Substitutions in a minibinder against a family 2 glycosyltransferase

The binder covers a largely hydrophobic surface formed by a helix, adjacent β-strands and their loops in a glycosyltransferase family 2 protein from Gammaproteobacteria. Structures and outcomes alike are computed rather than measured, with each effect drawn from a comparison of predicted complexes.

Target sequence: MNNNPLVSVVIPCYNHAQFVQESIQSVIDQDYENIELIIIDDGSKDNSVEVIQEMIPACEERFKRFEFRHRPNKGLCATLNEGIGLAAGDIIGFCSSDDILHKKN

Starting binder, 67 residues: QENYLDLEVEDKDTGKIHKVRIPLKSKKSSFKEIMNKFEEVLDKYNLPYEGSGPLFVPKEYISAIKQ

In silico complex, binder last:
Amino acid sequence: MNNNPLVSVVIPCYNHAQFVQESIQSVIDQDYENIELIIIDDGSKDNSVEVIQEMIPACEERFKRFEFRHRPNKGLCATLNEGIGLAAGDIIGFCSSDDILHKKN
Amino acid sequence: QENYLDLEVEDKDTGKIHKVRIPLKSKKSSFKEIMNKFEEVLDKYNLPYEGSGPLFVPKEYISAIKQ
């Protein structure tokens, strides 16, 4: 029984500059500490990459591992498959770049 | 041509790995549509998960299919 599993949170992002920082902050704010965060921007045409980059210092401080990738658009399914392949945690969570994680119950 | 989410899912009852393809109907599929279909697959194989907005799954039961 593992009482401290690593949780991989995958955030695919496409054209959500106005929401993605709140999504990232909600992961930073989780009570659970043993988290890696993986953000993949799927070729956004808005300011998504820039506003994600503003969050990098906080992410690097908060997470056991933090990875941010951005590349030309391949579609949401390809992005989710890429995130699954990068995840090293015991549990993988999928969070939309326009949604927030609720605090733990 | 079509966009797919391709997963390997362990059938808890048999231990066998199943290759599951979740098809998308449009050029841009919503995240919620994909997560709903993913939950249907997890339910089909009796795999544990938590959440309905954000989805959390033990990684040992899923992996991405390369190529």

At the outset, binder residues L55, V57 and K59 form backbone hydrogen bonds with target residues F94, I92 and D90, respectively. The binder's helix presents F31, I34, M35 and F38 to a patch around target L76 and F94. Each mutant is built from, and compared with, the baseline, meaning the best design so far.

1. S63A probably leaves the binder holding the target about as tightly. Binder S63, in the fourth strand, only grazes target I84, and alanine makes no lasting contact, although binder K59 now rests against I84. The hydroxyl appears dispensable, and the baseline stands.

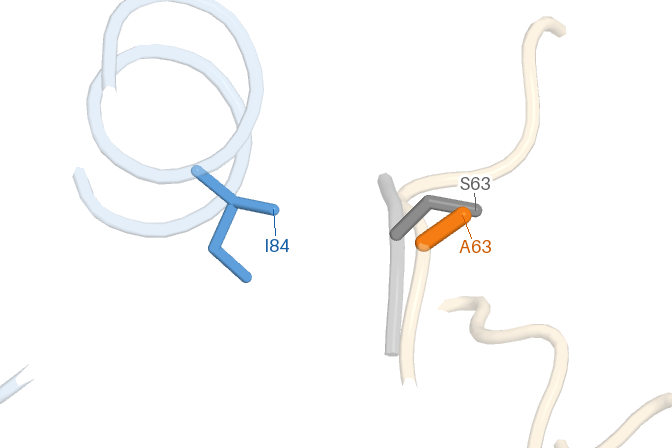
S63A beside target I84, with the old side chain gray, the new one orange and target residues blue. Dashes in these pictures mark polar contacts in a single prediction; some don't hold up in repeat predictions, and the text doesn't count them.

2. Our model suggests that F31D+M35L+L55A hinders recognition of the target. No reliable complex emerges, and the mutant is dropped. In the baseline, binder F31 nestles among target P12, L76, F94, C95 and S96, while M35 and L55 both engage F94. Burying aspartate in this mostly nonpolar site is a plausible cost, but the substitutions are not separated.

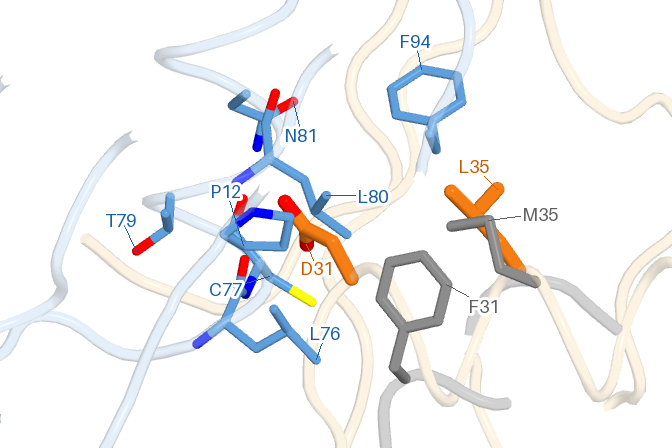
F31D+M35L laid onto the baseline pose, near target P12, L76, L80 and F94.

3. For L24A+S63D, the prediction is essentially no change in binding. Shortening binder loop residue L24 reduces its packing against target C77 to a light touch. Aspartate at 63 skims target I84 as serine did, and binder K59 gains contact with I84. Both positions seem peripheral, and neither substitution is kept.

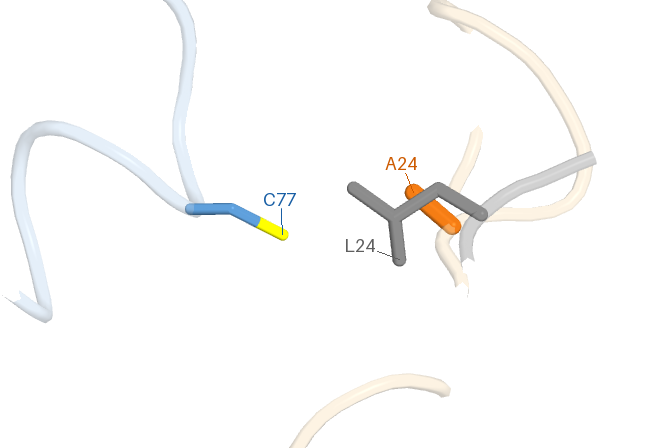
L24A beside target C77.

4. The D6N+F56W mutant gains predicted affinity and becomes the baseline. Binder W56, in the third strand, keeps the contacts of phenylalanine with target V7, I91, G93 and L101 and also reaches V9. The larger ring plausibly covers this hydrophobic sheet better, helped by the absence of a side chain on G93. However, binder N6 also forms a backbone hydrogen bond to target N81, which aspartate only brushed, so either substitution may contribute. Binder K59 gains target I84, while I34 loses target L76.

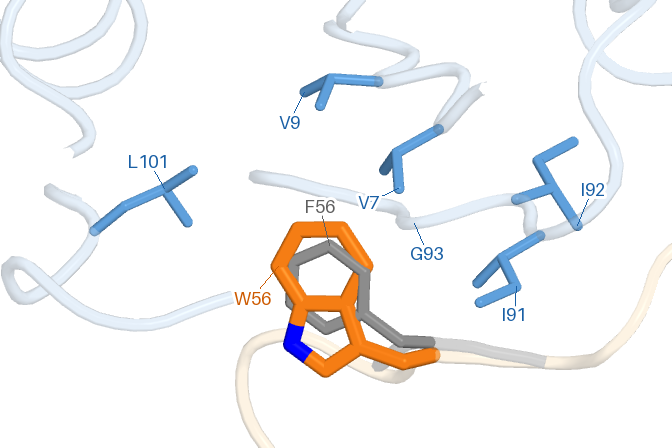
F56W among target V7, V9, I91, I92, G93 and L101.

5. After E2I+W56F, the computed affinity is lower, so the baseline stays. Binder residue 2 loses its packing against target A78, and the smaller ring at 56 gives up target V9 and L101. Gains elsewhere, including binder I34 against target L76, evidently do not compensate. Since N6 is still present, the result supports a role for tryptophan, although E2I may share the cost.

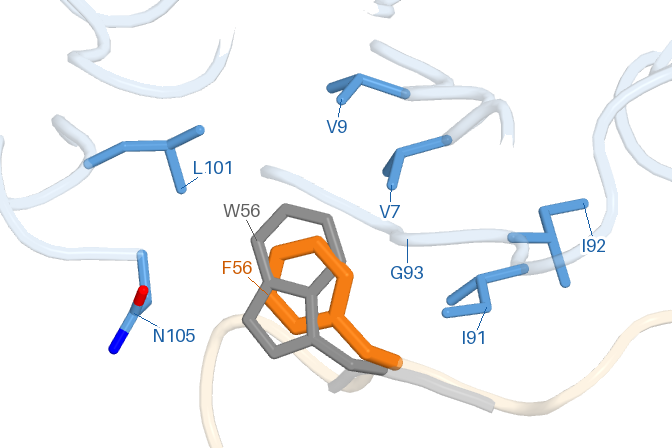
W56F among target V7, V9, I91, I92, G93 and L101.

6. Were the binder to take on P54T+V57E, the expected result would be a large loss of binding. The model finds no dependable pose, and the baseline is unchanged. Binder P54 ordinarily lies against target L101, and V57 pairs with the backbone of I92. Losing proline's rigidity or placing a charge beside this hydrophobic strand could each disturb the pairing.

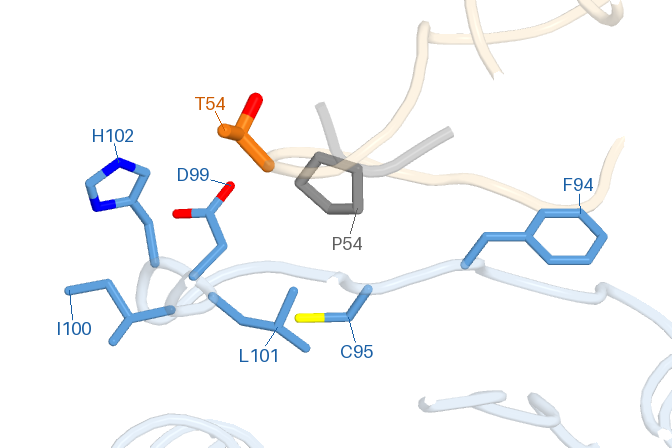
P54T laid onto the baseline pose, near target F94, C95 and L101.

7. M35L+K59E+E60T probably leaves the binder holding the target far less tightly. The mutant lacks a credible pose and is set aside. In the baseline, binder M35 touches target F94, E60 grazes D90, and K59 lies across I84, A87, D90 and I92 while bonding to the D90 backbone. Glutamate at 59 might be repelled by that aspartate, although M35L, also present in mutant 2, remains a suspect.

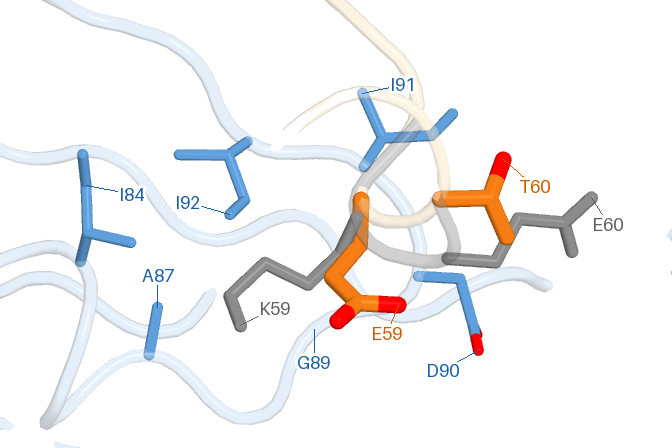
K59E+E60T near target I84, A87, D90 and I92.

8. The model suggests that S30E+F31Y severely hinders recognition. It cannot place the mutant with confidence, and the baseline is retained. Binder S30 only brushes target L76, whereas F31 is surrounded by target residues. As with aspartate, a polar group at 31 may be hard to bury, and tyrosine's hydroxyl also needs extra room. The new charge at 30 could contribute too.

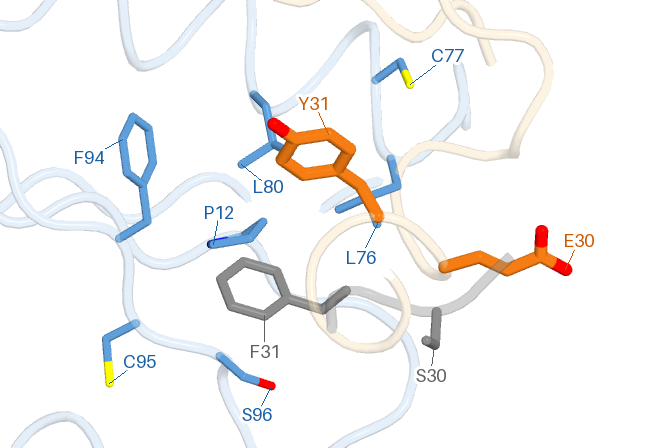
S30E+F31Y laid onto the baseline pose, near target P12, L76, F94, C95 and S96.

9. For L5Q+P54I+L55M, the prediction is sharply reduced binding, and the mutant is discarded. No trustworthy complex remains to inspect. Glutamine makes polar the binder side chain that packed against target L80 and N81, while the other substitutions alter the start of the paired strand, beside target L101 and F94. Either region could account for the loss.

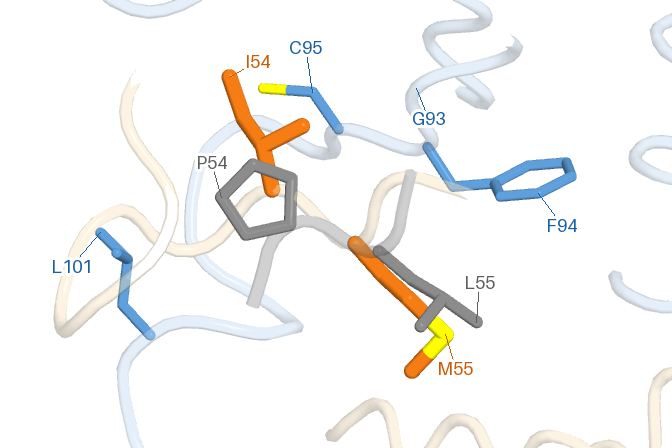
P54I+L55M near target G93, F94, C95 and L101.

10. The K37A+E39M+L47I mutant gains a great deal of predicted affinity and becomes the baseline, retaining D6N+F56W. None of these binder positions, 37 and 39 in the helix and 47 in a loop, touches the target consistently before or after. Elsewhere, binder L5 gains target C77, and I34 gains L76 and C77, while E2 loses target A78, and Y4 and A64 lose N81. The helix may sit better within the binder's fold, but direct contacts do not explain the gain.

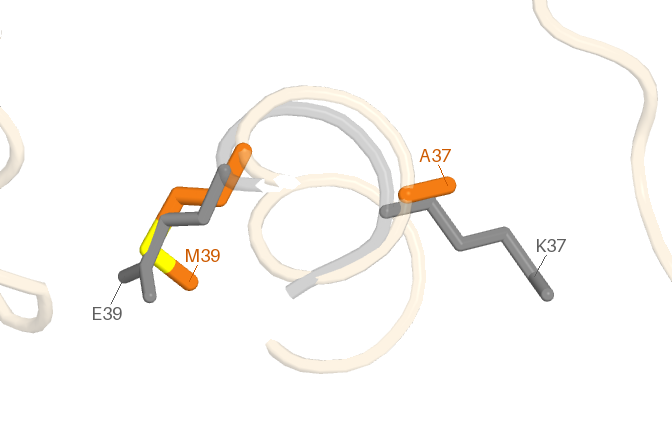
K37A+E39M, with no target residue close enough to be drawn.

11. After S63A on this new baseline, the computed affinity is about the same. Alanine, like serine, just skims target I84. Binder K59 adds a hydrogen bond to the I84 backbone and A64 regains target N81, showing that added contacts need not improve a prediction. Serine stays.

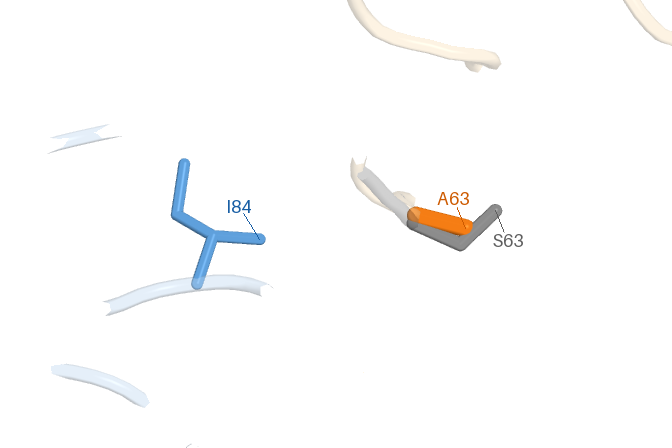
S63A beside target I84.

12. Were the binder to take on V57P, the expected result would be a severe loss of binding. No convincing pose survives this single substitution, so valine stays. Binder V57 pairs with the backbone of target I92. Proline has no amide hydrogen to donate and fits poorly in a β-strand, so it probably disrupts the pairing.

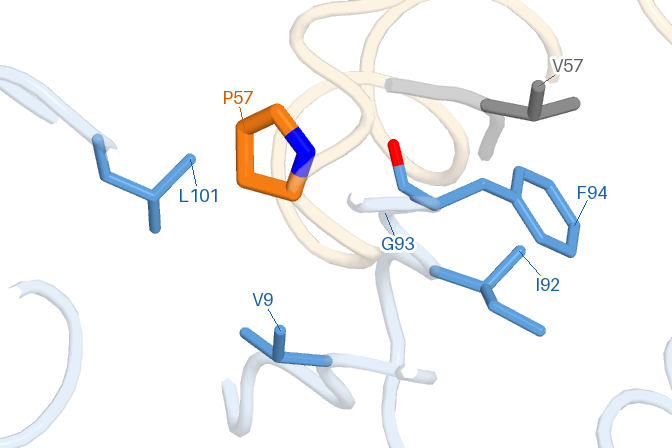
V57P laid onto the baseline pose, near target I92, G93 and F94.

13. L24E probably leaves the binder holding the target about as tightly. Glutamate in this binder loop still packs against target C77 and adds a hydrogen bond to its backbone, while binder P54 gains target C95 and A64 gains N81. At the rim of an interface, such a bond may merely replace one with water. L24E is not adopted.

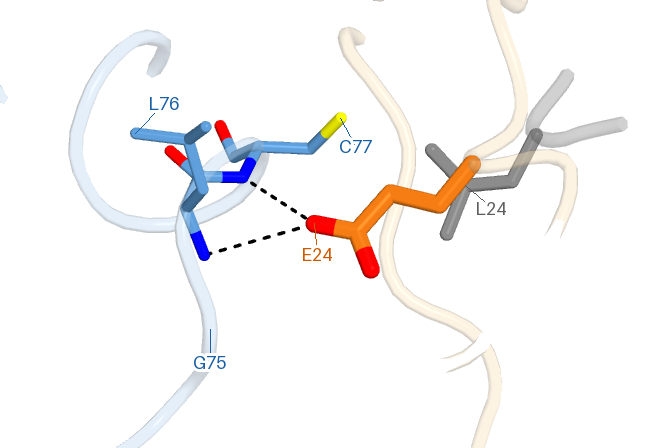
L24E beside target G75, L76 and C77.

14. Our model suggests that E2A enhances recognition, and it joins the baseline. Glutamate near the binder's N-terminus had no persistent target contact, whereas alanine lightly touches target K74, C77 and A78. A small, uncharged residue may let the terminus settle closer, although such faint contacts explain the gain only in part.

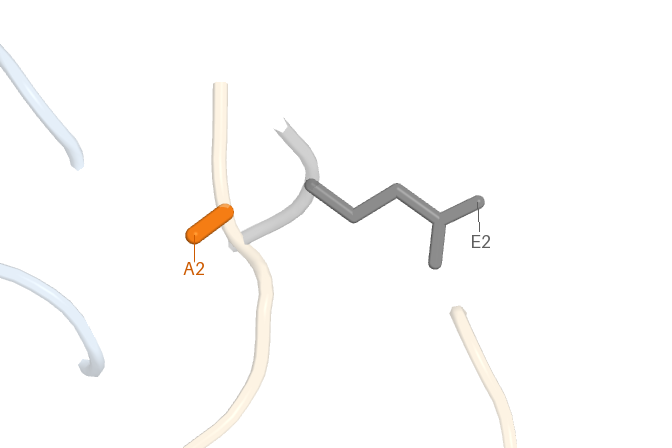
E2A, with no target residue close enough to be drawn.

15. For A64L, the prediction is reduced binding, so alanine stays. Leucine in the binder's fourth strand keeps target N81 and I84 and reaches G85. Yet binder N6 and I65 lose their backbone hydrogen bonds to N81, and L7 loses I84, despite new bonds from binder A2 and Y4. The extra bulk seems to shift neighboring segments along the target helix.

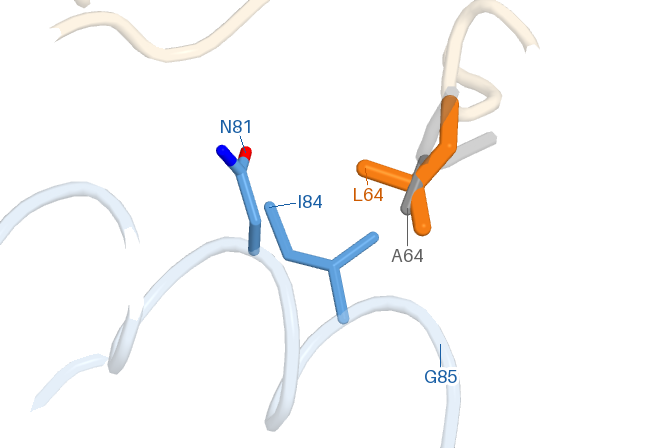
A64L against target N81, I84 and G85.

16. The Y4F+L7Y mutant loses much of its predicted affinity and is not kept. Binder residue 4 remains marginal, brushing target C77 and now N81. Tyrosine at 7 only grazes target I84, where leucine packed. Binder L5 also loses target C77 and L80, and I65 loses its bond to N81. The larger ring at 7 may displace the first strand, although Y4F cannot be excluded.

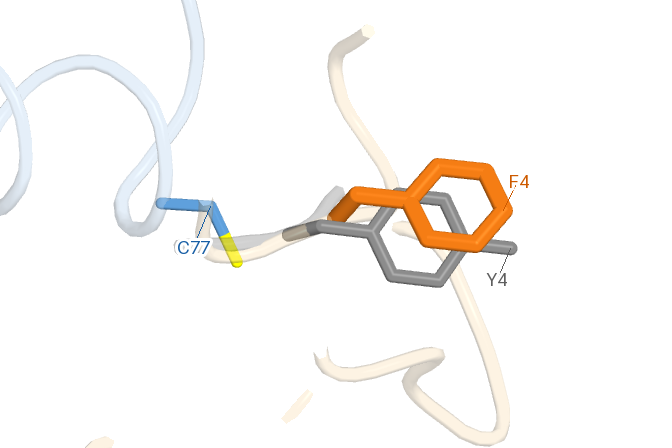
Y4F beside target C77.

17. After N3Q+L24E+G51S, the computed affinity is about the same, and the baseline stands. Binder residue 3 still just touches target C77. In this background, positions 24 and 51 have no stable target contact before or after. These loop positions appear tolerant, and a new bond from binder K59 to the backbone of target I84 brings no evident benefit.

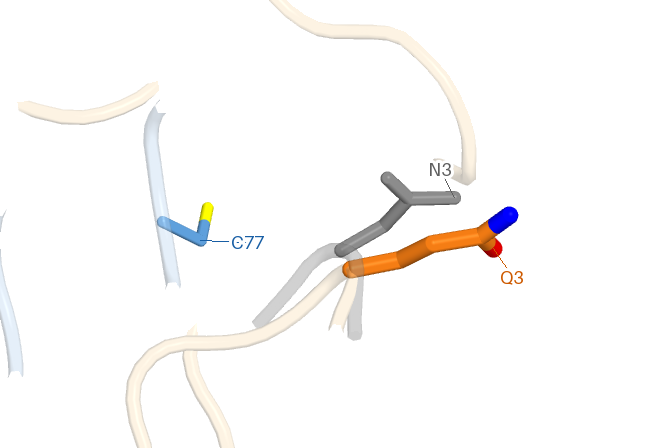
N3Q beside target C77.

18. Were the binder to take on S30L+P54M+V57N, the expected result would be a large loss of binding. The pose becomes unreliable, and the mutant is dropped. Binder S30 had little contact with target L76, so suspicion falls mainly on P54, against target L101, and V57, paired with I92. Asparagine is more polar than valine and less suited to a strand.

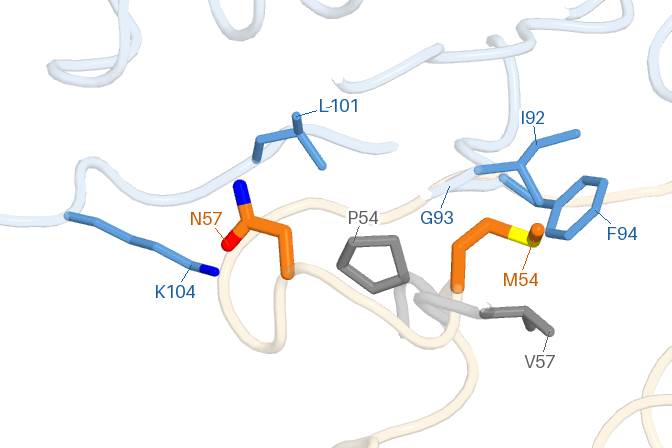
P54M+V57N laid onto the baseline pose, near target I92, G93, F94 and L101.

19. A2V+F31M+V57L probably leaves the binder holding the target far less tightly, and it is not adopted. Binder V2 makes the same faint contacts as alanine. M31 loses target C95 and gains L80, while L57 keeps its backbone bond to target I92 and also packs against it. Binder W56 loses target I91, and I65 loses its bond to N81. Although the replacements are all hydrophobic, their shapes may fit less well; none can be blamed individually.

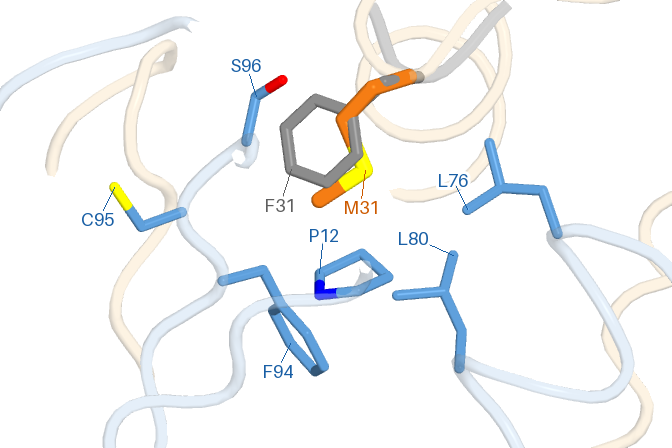
F31M among target P12, L76, L80, F94, C95 and S96.

The best design overall is mutant 14, which carries E2A+D6N+K37A+E39M+L47I+F56W. It has a confidently modelled interface and is predicted to bind far better than the starting binder.

Final binder: QANYLNLEVEDKDTGKIHKVRIPLKSKKSSFKEIMNAFMEVLDKYNIPYEGSGPLWVPKEYISAIKQ

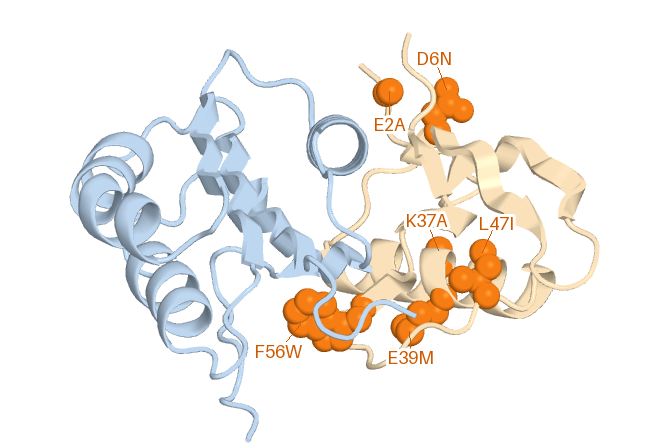
The final complex, with the target pale blue, the binder pale orange and side chains that differ from the start as orange spheres.

For this target, the predictions favor a binder whose backbone pairs with target D90, I92 and F94 through K59, V57 and L55. They favor a large aromatic residue at 56, apparently tryptophan, over target V7, V9 and L101, and phenylalanine at 31 between target P12, L76 and F94, supported by hydrophobic I34, M35 and F38. Along the target helix, they favor leucines at binder positions 5 and 7, a small residue at 64, and backbone hydrogen bonds from N6 and I65 to target N81. Away from the core interface, they prefer alanine at 2 and A37, M39 and I47 as a group, while positions 24 and 63 tolerate the changes tried.

The clearest things to avoid are proline at 57 and added bulk at 64. Every mutant that replaces F31, P54 or K59 is also predicted to bind less well, so those residues are best preserved, although none is changed in isolation.